# Recognition of a DUF433 protein by a helical minibinder

The target was a DUF433 domain-containing protein from a Chloroflexota bacterium, and the sequence used may represent a single domain of it.

Target sequence: MSATIKAIYRRGLFEPIEPPTDLTENQLIELEIHPLPPVTSDPRIMGGKPCITGTRMPIDWVFQFFEHRHTLQEFLELYPQYTREQVEKAVQYAVDTLGFPQPQAG

Starting binder, 88 residues: GPAEEVAELRRYLEARLDAIPPEEISPDDAELVESARRFIRDISQDFADDPDATDEDYEEFYEQTDGVLRLARSIRRRYRRQRRRRAQ

The two are predicted to dock like this:
Amino acid sequence: MSATIKAIYRRGLFEPIEPPTDLTENQLIELEIHPLPPVTSDPRIMGGKPCITGTRMPIDWVFQFFEHRHTLQEFLELYPQYTREQVEKAVQYAVDTLGFPQPQAG
Amino acid sequence: GPAEEVAELRRYLEARLDAIPPEEISPDDAELVESARRFIRDISQDFADDPDATDEDYEEFYEQTDGVLRLARSIRRRYRRQRRRRAQ
Repeated sequence: MSATIKAIYRRGLFEPIEPPTDLTENQLIELEIHPLPPVTSDPRIMGGKPCITGTRMPIDWVFQFFEHRHTLQEFLELYPQYTREQVEKAVQYAVDTLGFPQPQAG
Repeated sequence: GPAEEVAELRRYLEARLDAIPPEEISPDDAELVESARRFIRDISQDFADDPDATDEDYEEFYEQTDGVLRLARSIRRRYRRQRRRRAQ
């Protein structure tokens, strides 16, 4: 029975989202990696709506741009904190797994 | 406090969307504006319901809502570009 912690992979390092507990300085640890999907739901976040993983950005808000003739580039101009890859992966996951309609080519 | 700041920012954002002249909003943009109102409501409520929100969570709130302000400006720019093209 082990607890897991979530971490962001950045610049070759795993950065814990919450401080790890019960670890001491210089302790050797073994990690098992379970990548989260690019869209996740948490009942504590946005009422459980599917969001881009690690954010409170609902994927349905992203799809409103596409349904109304706006492009991924236009979305990224409004939300420059996201990378194109992050949003592209989330959109594709939503299409493939969550039943969202394929965005129009554009 | 933070809850009061969230409520004030929500009202400001709704007023900014309400201030866009209806003739400047295309049908597609009108639907997007309505979706933005729902987004503002939902994210504001999400922070109101989260007693453990951190400073980084509130920074995300401000970033998410700043995107709504950018949307309002984008609608105005799109209208001006379309108006110029029709005049040619």

The site on the target combined a largely helical patch, including W61, Q64, F65, H68 and L78, with loops carrying M46, K49, R56, H70 and Y79. The binder met it with its second and third helices. All structures and outcomes described here are model predictions, and experiments might tell a different story. Each step was applied to the best design so far, called the baseline.

## Step 1. S35->P

The binder mutation S35->P was predicted to be tolerated, ranking about level with the baseline. In helix 2, serine had rested against target W61 and Q64 and hydrogen-bonded to the latter. Proline kept the packing without the bond, while binder L71 gained contact with W61. The bond appeared dispensable, but the mutation was not carried forward.

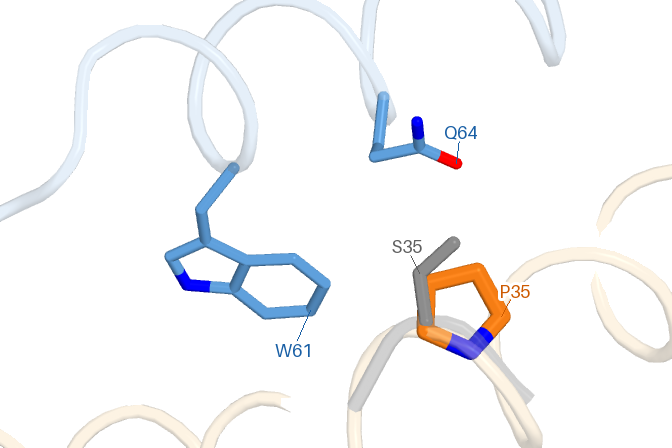
S35->P beside target W61 and Q64, with the old side chain in gray, the new one in orange and target residues in blue. In every panel, a dashed line is a polar contact in that particular model; the text follows the consensus of the predictions, so the two can differ.

## Step 2. L32->I

With L32->I, the design scored about the same as the baseline. Leucine in helix 2 had lain against target W61, Q64, F65 and H70, and isoleucine traded Q64 for H68. This largely aromatic patch seemed to accept either aliphatic shape. Leucine stayed.

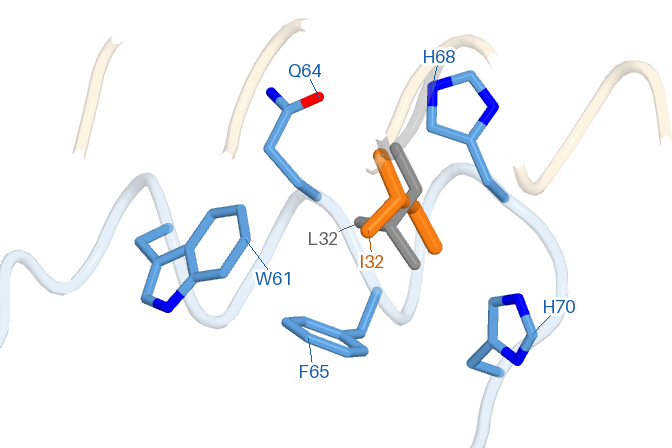
L32->I with target W61, Q64, F65, H68 and H70.

## Step 3. A36->V

A36->V ranked far worse than the baseline. Alanine in helix 2 had sat against target W61, but the valine variant could not be placed on the target with confidence, so its contacts were unknown. A branched side chain may have been too bulky so near the tryptophan ring. Alanine was retained.

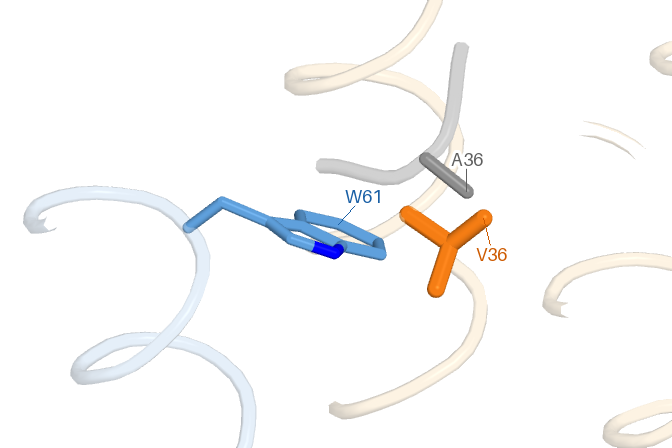
A36->V with target W61.

## Step 4. D29->E and E63->K

Together, D29->E and E63->K were predicted to weaken binding. The longer acid at position 29, in helix 2, lost the hydrogen bond to target H70. Position 63, in helix 3, only grazed target Y79 and Q81 with either charge. Binder E60 also lost its contact with target T55 and its bond to the R56 backbone. These losses could explain the decline, though neither mutation could be blamed alone. Both were dropped.

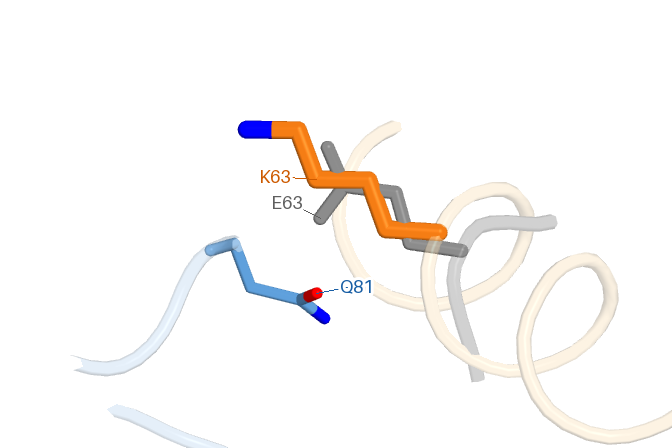
E63->K with target Q81.

## Step 5. R70->I and R78->N

The helix 3 pair R70->I and R78->N scored far below the baseline. Binder R70 had lain along target L78 and P80 and hydrogen-bonded to the L78 backbone, whereas isoleucine kept only the L78 packing. The shorter asparagine lost the bond from binder R78 to target H70 and merely brushed R69. Binder L32 gained contact with target H68, but the pair was discarded, with each mutation's share of the cost unresolved.

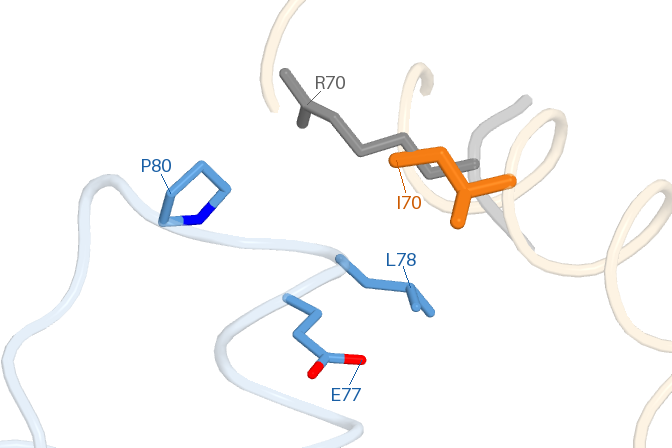
R70->I with target E77, L78 and P80.

## Step 6. A36->E

A36->E was expected to reduce affinity sharply. Glutamate still touched target W61 and added a hydrogen bond to Y79, while binder F39 reached target M57. However, binder L32 and S35 no longer packed against target Q64, and binder Q64 left target M57. As with valine, a larger residue probably fitted poorly, here with the added cost of a charge in nonpolar surroundings. The baseline stood.

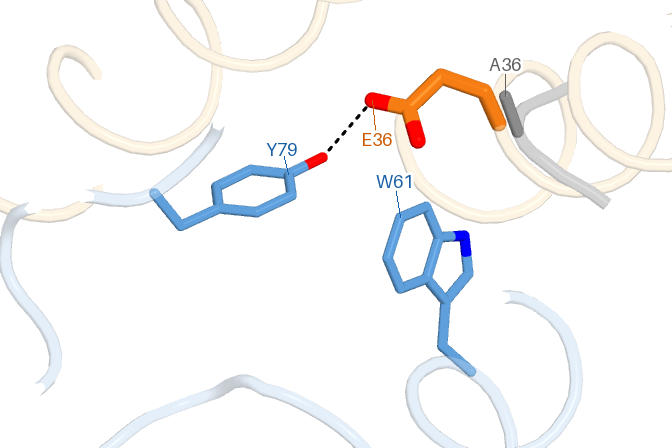
A36->E with target W61 and Y79.

## Step 7. L32->F and R70->L

Combining L32->F with R70->L was predicted to be strongly damaging. Phenylalanine kept the target neighbors of L32 and added H68. Leucine at binder position 70 retained the L78 packing but lost P80 and the backbone bond. Elsewhere, binder L71 parted from target L78, and binder E60 from target T55. The larger ring may have shifted the helices, but its effect was not isolated. Neither mutation was kept.

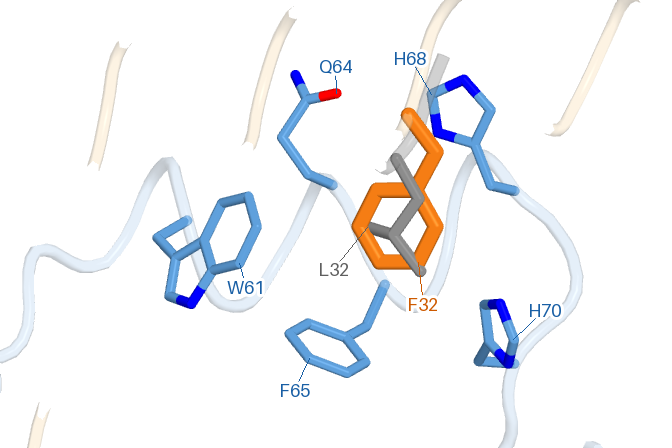
L32->F with target W61, Q64, F65, H68 and H70.

## Step 8. E60->R

E60->R ranked worse than the baseline. From helix 3, glutamate had packed against target T55 and R56 and accepted a hydrogen bond from the R56 backbone. Arginine found no lasting contact, and binder D57 lost its salt bridge to R56. A positive side chain was probably ill suited to both the backbone amide and the neighboring target arginine. Glutamate remained.

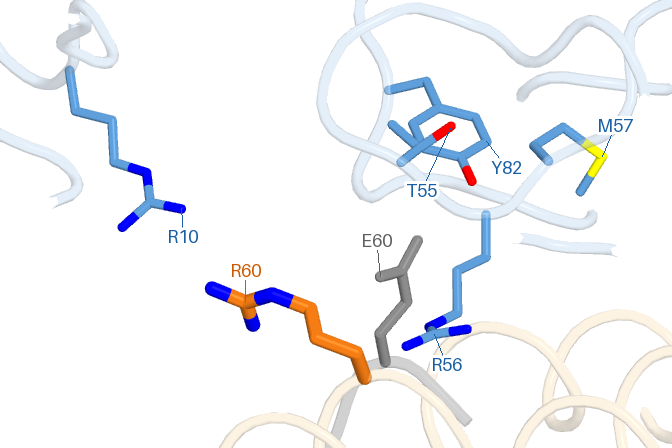
E60->R with target R10, T55, R56, M57 and Y82.

## Step 9. Q64->L

The binder mutation Q64->L was predicted to strengthen binding. In helix 3, glutamine had touched target M57 and hydrogen-bonded to Y82. Leucine gave up that bond but packed against R56, M57 and Y79, preserving a backbone hydrogen bond to Y79. Binder I43 also reached R56. Nonpolar packing in this spot was apparently worth more than the polar link, and the design became the baseline.

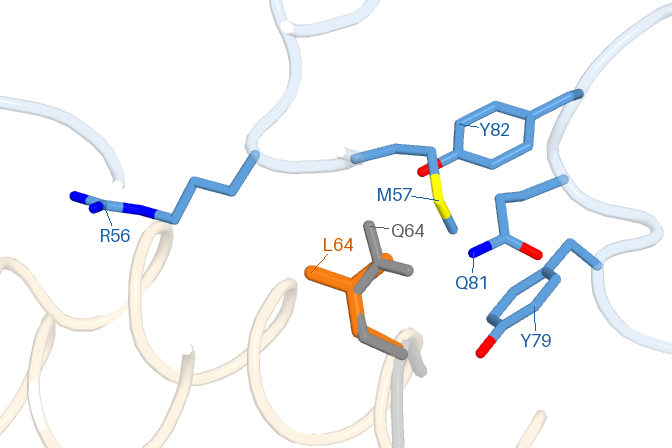
Q64->L with target R56, M57, Y79, Q81 and Y82.

## Step 10. E60->M

E60->M scored far below the new baseline and was set aside. Methionine preserved the packing on target T55 and R56 but not the bond to the R56 backbone. The salt bridge from binder D42 to target K49 also disappeared, as did the contacts of binder I43 with R56 and binder L64 with Y79. Taken with the arginine result, this suggested that position 60 needed its carboxylate as well as its length.

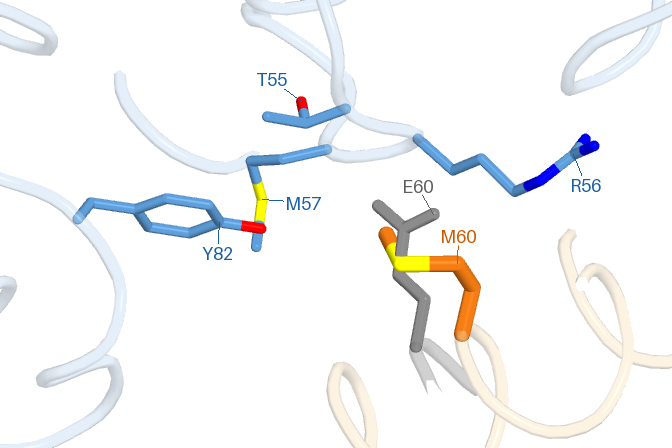
E60->M with target T55, R56, M57 and Y82.

## Step 11. D46->S

D46->S left predicted affinity essentially unchanged. Serine in helix 2 kept the packing against target M46 and the hydrogen bond to its backbone, but lost the salt bridge to R56. Binder E60 formed a bridge to R56 instead, and binder D57 packed against it. The neighboring acids seemed able to compensate. The baseline kept aspartate.

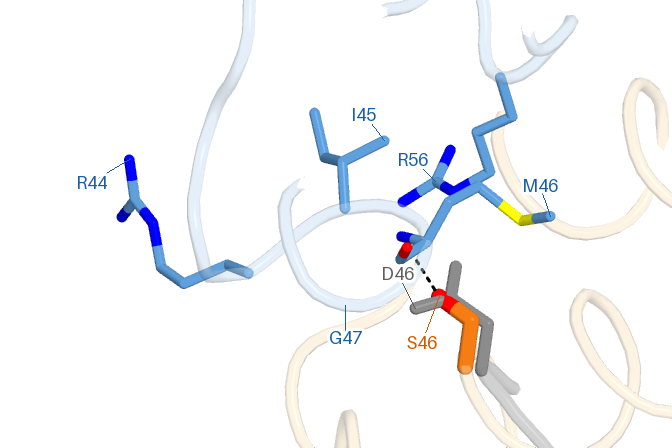
D46->S with target R44, I45, M46, G47 and R56.

## Step 12. G67->Y and S74->V

The design carrying G67->Y and S74->V ranked far worse. In helix 3, glycine had only skimmed target L78 and Y79, and serine had made no consistent contact. The variant yielded no reliable bound structure. Tyrosine may have demanded room that glycine had left for the target, although the valine could also have contributed. Both were abandoned.

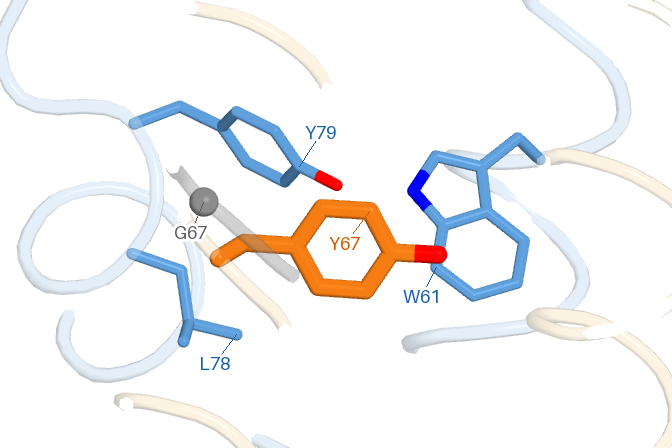
G67->Y with target W61, L78 and Y79.

## Step 13. R70->E

R70->E was predicted to be tolerated, scoring on a par with the baseline. Glutamate packed against target L78 but lost P80 and the bond to the L78 backbone, and binder D28 drew away from target R69. Neither the positive charge nor that bond therefore appeared essential, so the lost bond alone was unlikely to explain steps 5 and 7. Arginine was nevertheless retained.

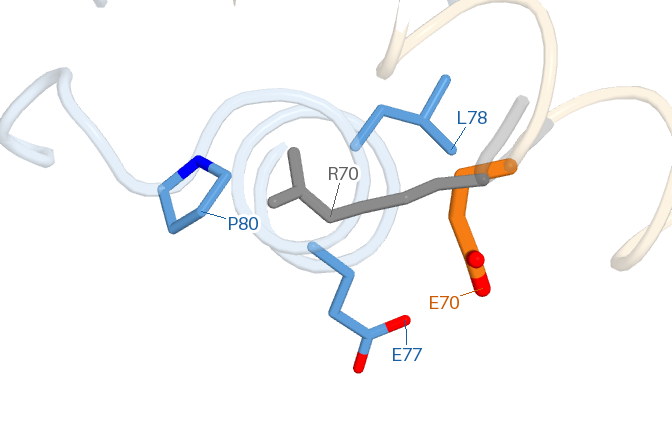
R70->E with target E77, L78 and P80.

## Step 14. E63->T and R70->L

E63->T with R70->L was expected to reduce affinity. Threonine, like glutamate, stayed at the fringe of target Y79 and Q81. Leucine kept only the L78 packing, and binder I43 lost target R56. Because glutamate at position 70 had shed the same contacts as leucine without penalty, the contacts offered no clear explanation. Either a preference for polarity there or the change at position 63 could have mattered. The pair was dropped.

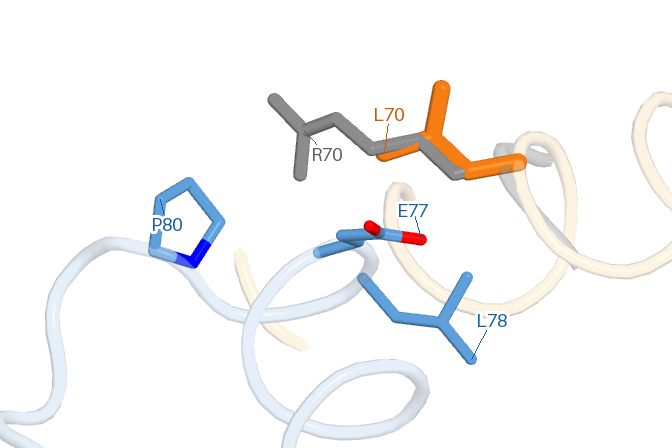
R70->L with target E77, L78 and P80.

## Step 15. E31->G and I43->L

The helix 2 mutations E31->G and I43->L scored above the baseline. Glycine gave up most of the contact that glutamate had made with target H68, and leucine held target M46 while releasing R56. Binder D28 left H68 and gained a backbone hydrogen bond to target H70, binder E60 gained a salt bridge to R56, and binder L64 lost target M57. A small resettling of the interface may have favored the new polar links. Neither mutation could be credited separately, and both entered the baseline.

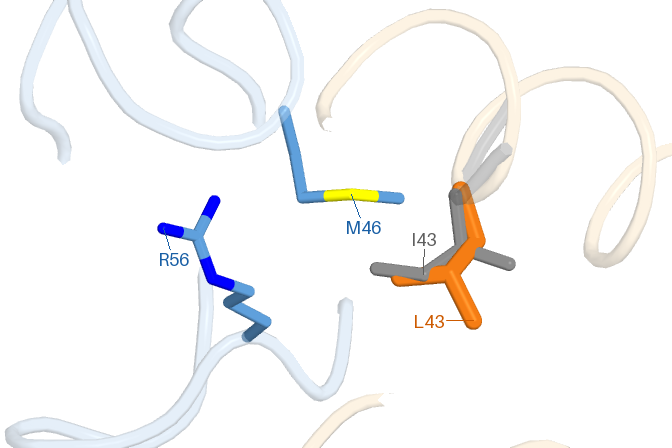
I43->L with target M46 and R56.

## Step 16. A36->L and D57->F

A36->L together with D57->F was predicted to weaken binding greatly, and neither was kept. Leucine still met target W61, but binder L32 lost target Q64, and binder D28 lost its backbone bond to H70. Phenylalanine in helix 3 hardly reached target R56, with which aspartate had formed a salt bridge. Crowding at position 36 would fit the earlier results, though the missing charge may also have counted.

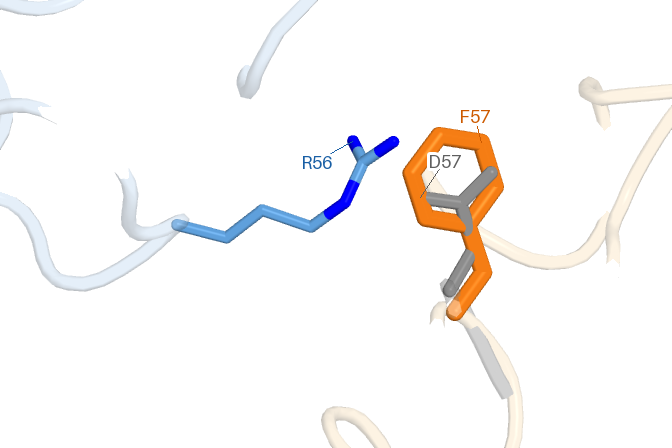
D57->F with target R56.

## Step 17. G31->R and L64->F

The pair G31->R and L64->F ranked far worse than the baseline. Arginine restored packing on target H68, while phenylalanine added M57 to the R56 and Y79 contacts of leucine. Binder D28 returned to H68 and lost its backbone bond to H70. Added bulk at either position may have unsettled the fit despite the extra packing. Both mutations were discarded.

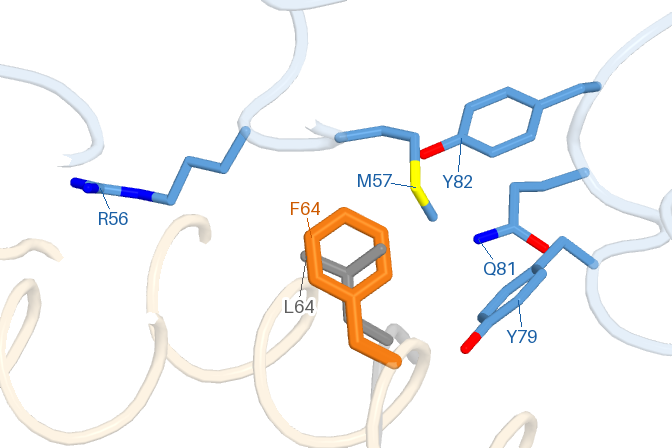
L64->F with target R56, M57, Y79, Q81 and Y82.

## Step 18. S35->P

On this baseline, S35->P scored about level once more. Proline packed against target W61 and Q64 without serine's hydrogen bond. Binder G31 and L32 engaged target H68, binder L71 met W61 as L32 left it, and binder D50 lost its salt bridge to R56. These exchanges seemed to balance, and serine stayed.

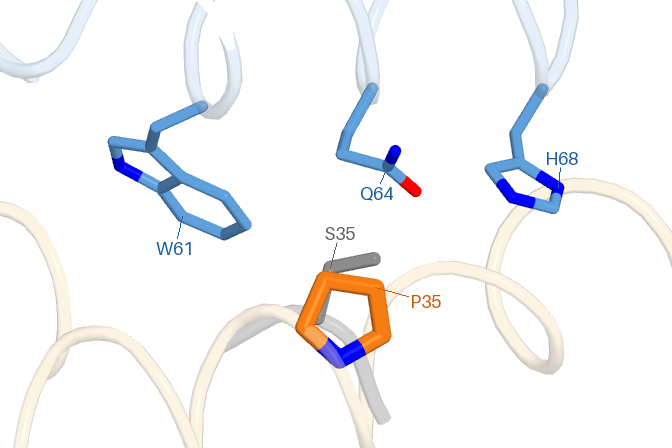
S35->P with target W61, Q64 and H68.

## The resulting design

The best design overall came from step 15 and carried E31->G, I43->L and Q64->L. It ranked far better than the starting binder, and its interface was predicted with confidence.

Final binder: GPAEEVAELRRYLEARLDAIPPEEISPDDAGLVESARRFIRDLSQDFADDPDATDEDYEEFYELTDGVLRLARSIRRRYRRQRRRRAQ

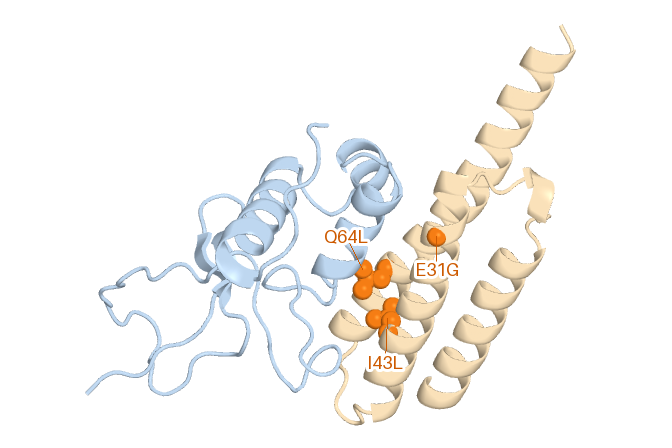
The whole final complex, with the target in pale blue, the binder in pale orange and the side chains that differ from the start as orange spheres.

## What this target wants from a binder

The predictions favored close nonpolar packing around target W61, supplied by binder L32, A36 and F39. Position 32 accepted leucine or isoleucine, and position 35 serine or proline, but every design with a residue larger than alanine at position 36 ranked far worse. Leucine was preferred to glutamine at binder position 64, against target R56 and Y79. G31 and L43 were favored as a pair.

Around target R56, the predictions favored acidic residues, above all binder E60, which bonded to the backbone and was poorly replaced by arginine or methionine. Binder D46, D50 and D57 added salt bridges, although D46 could become serine. At the margins, binder D42 paired with target K49, and binder D28 and D29 held target H70. Binder position 70, beside target L78, accepted arginine or glutamate.

The clearest things to avoid were bulk at binder position 36 and loss of the acid at 60. Aromatic residues at 32, 57, 64 or 67 and aliphatic ones at 70 also appeared in poorer designs, but only alongside other mutations, so the predictions argue against them less firmly.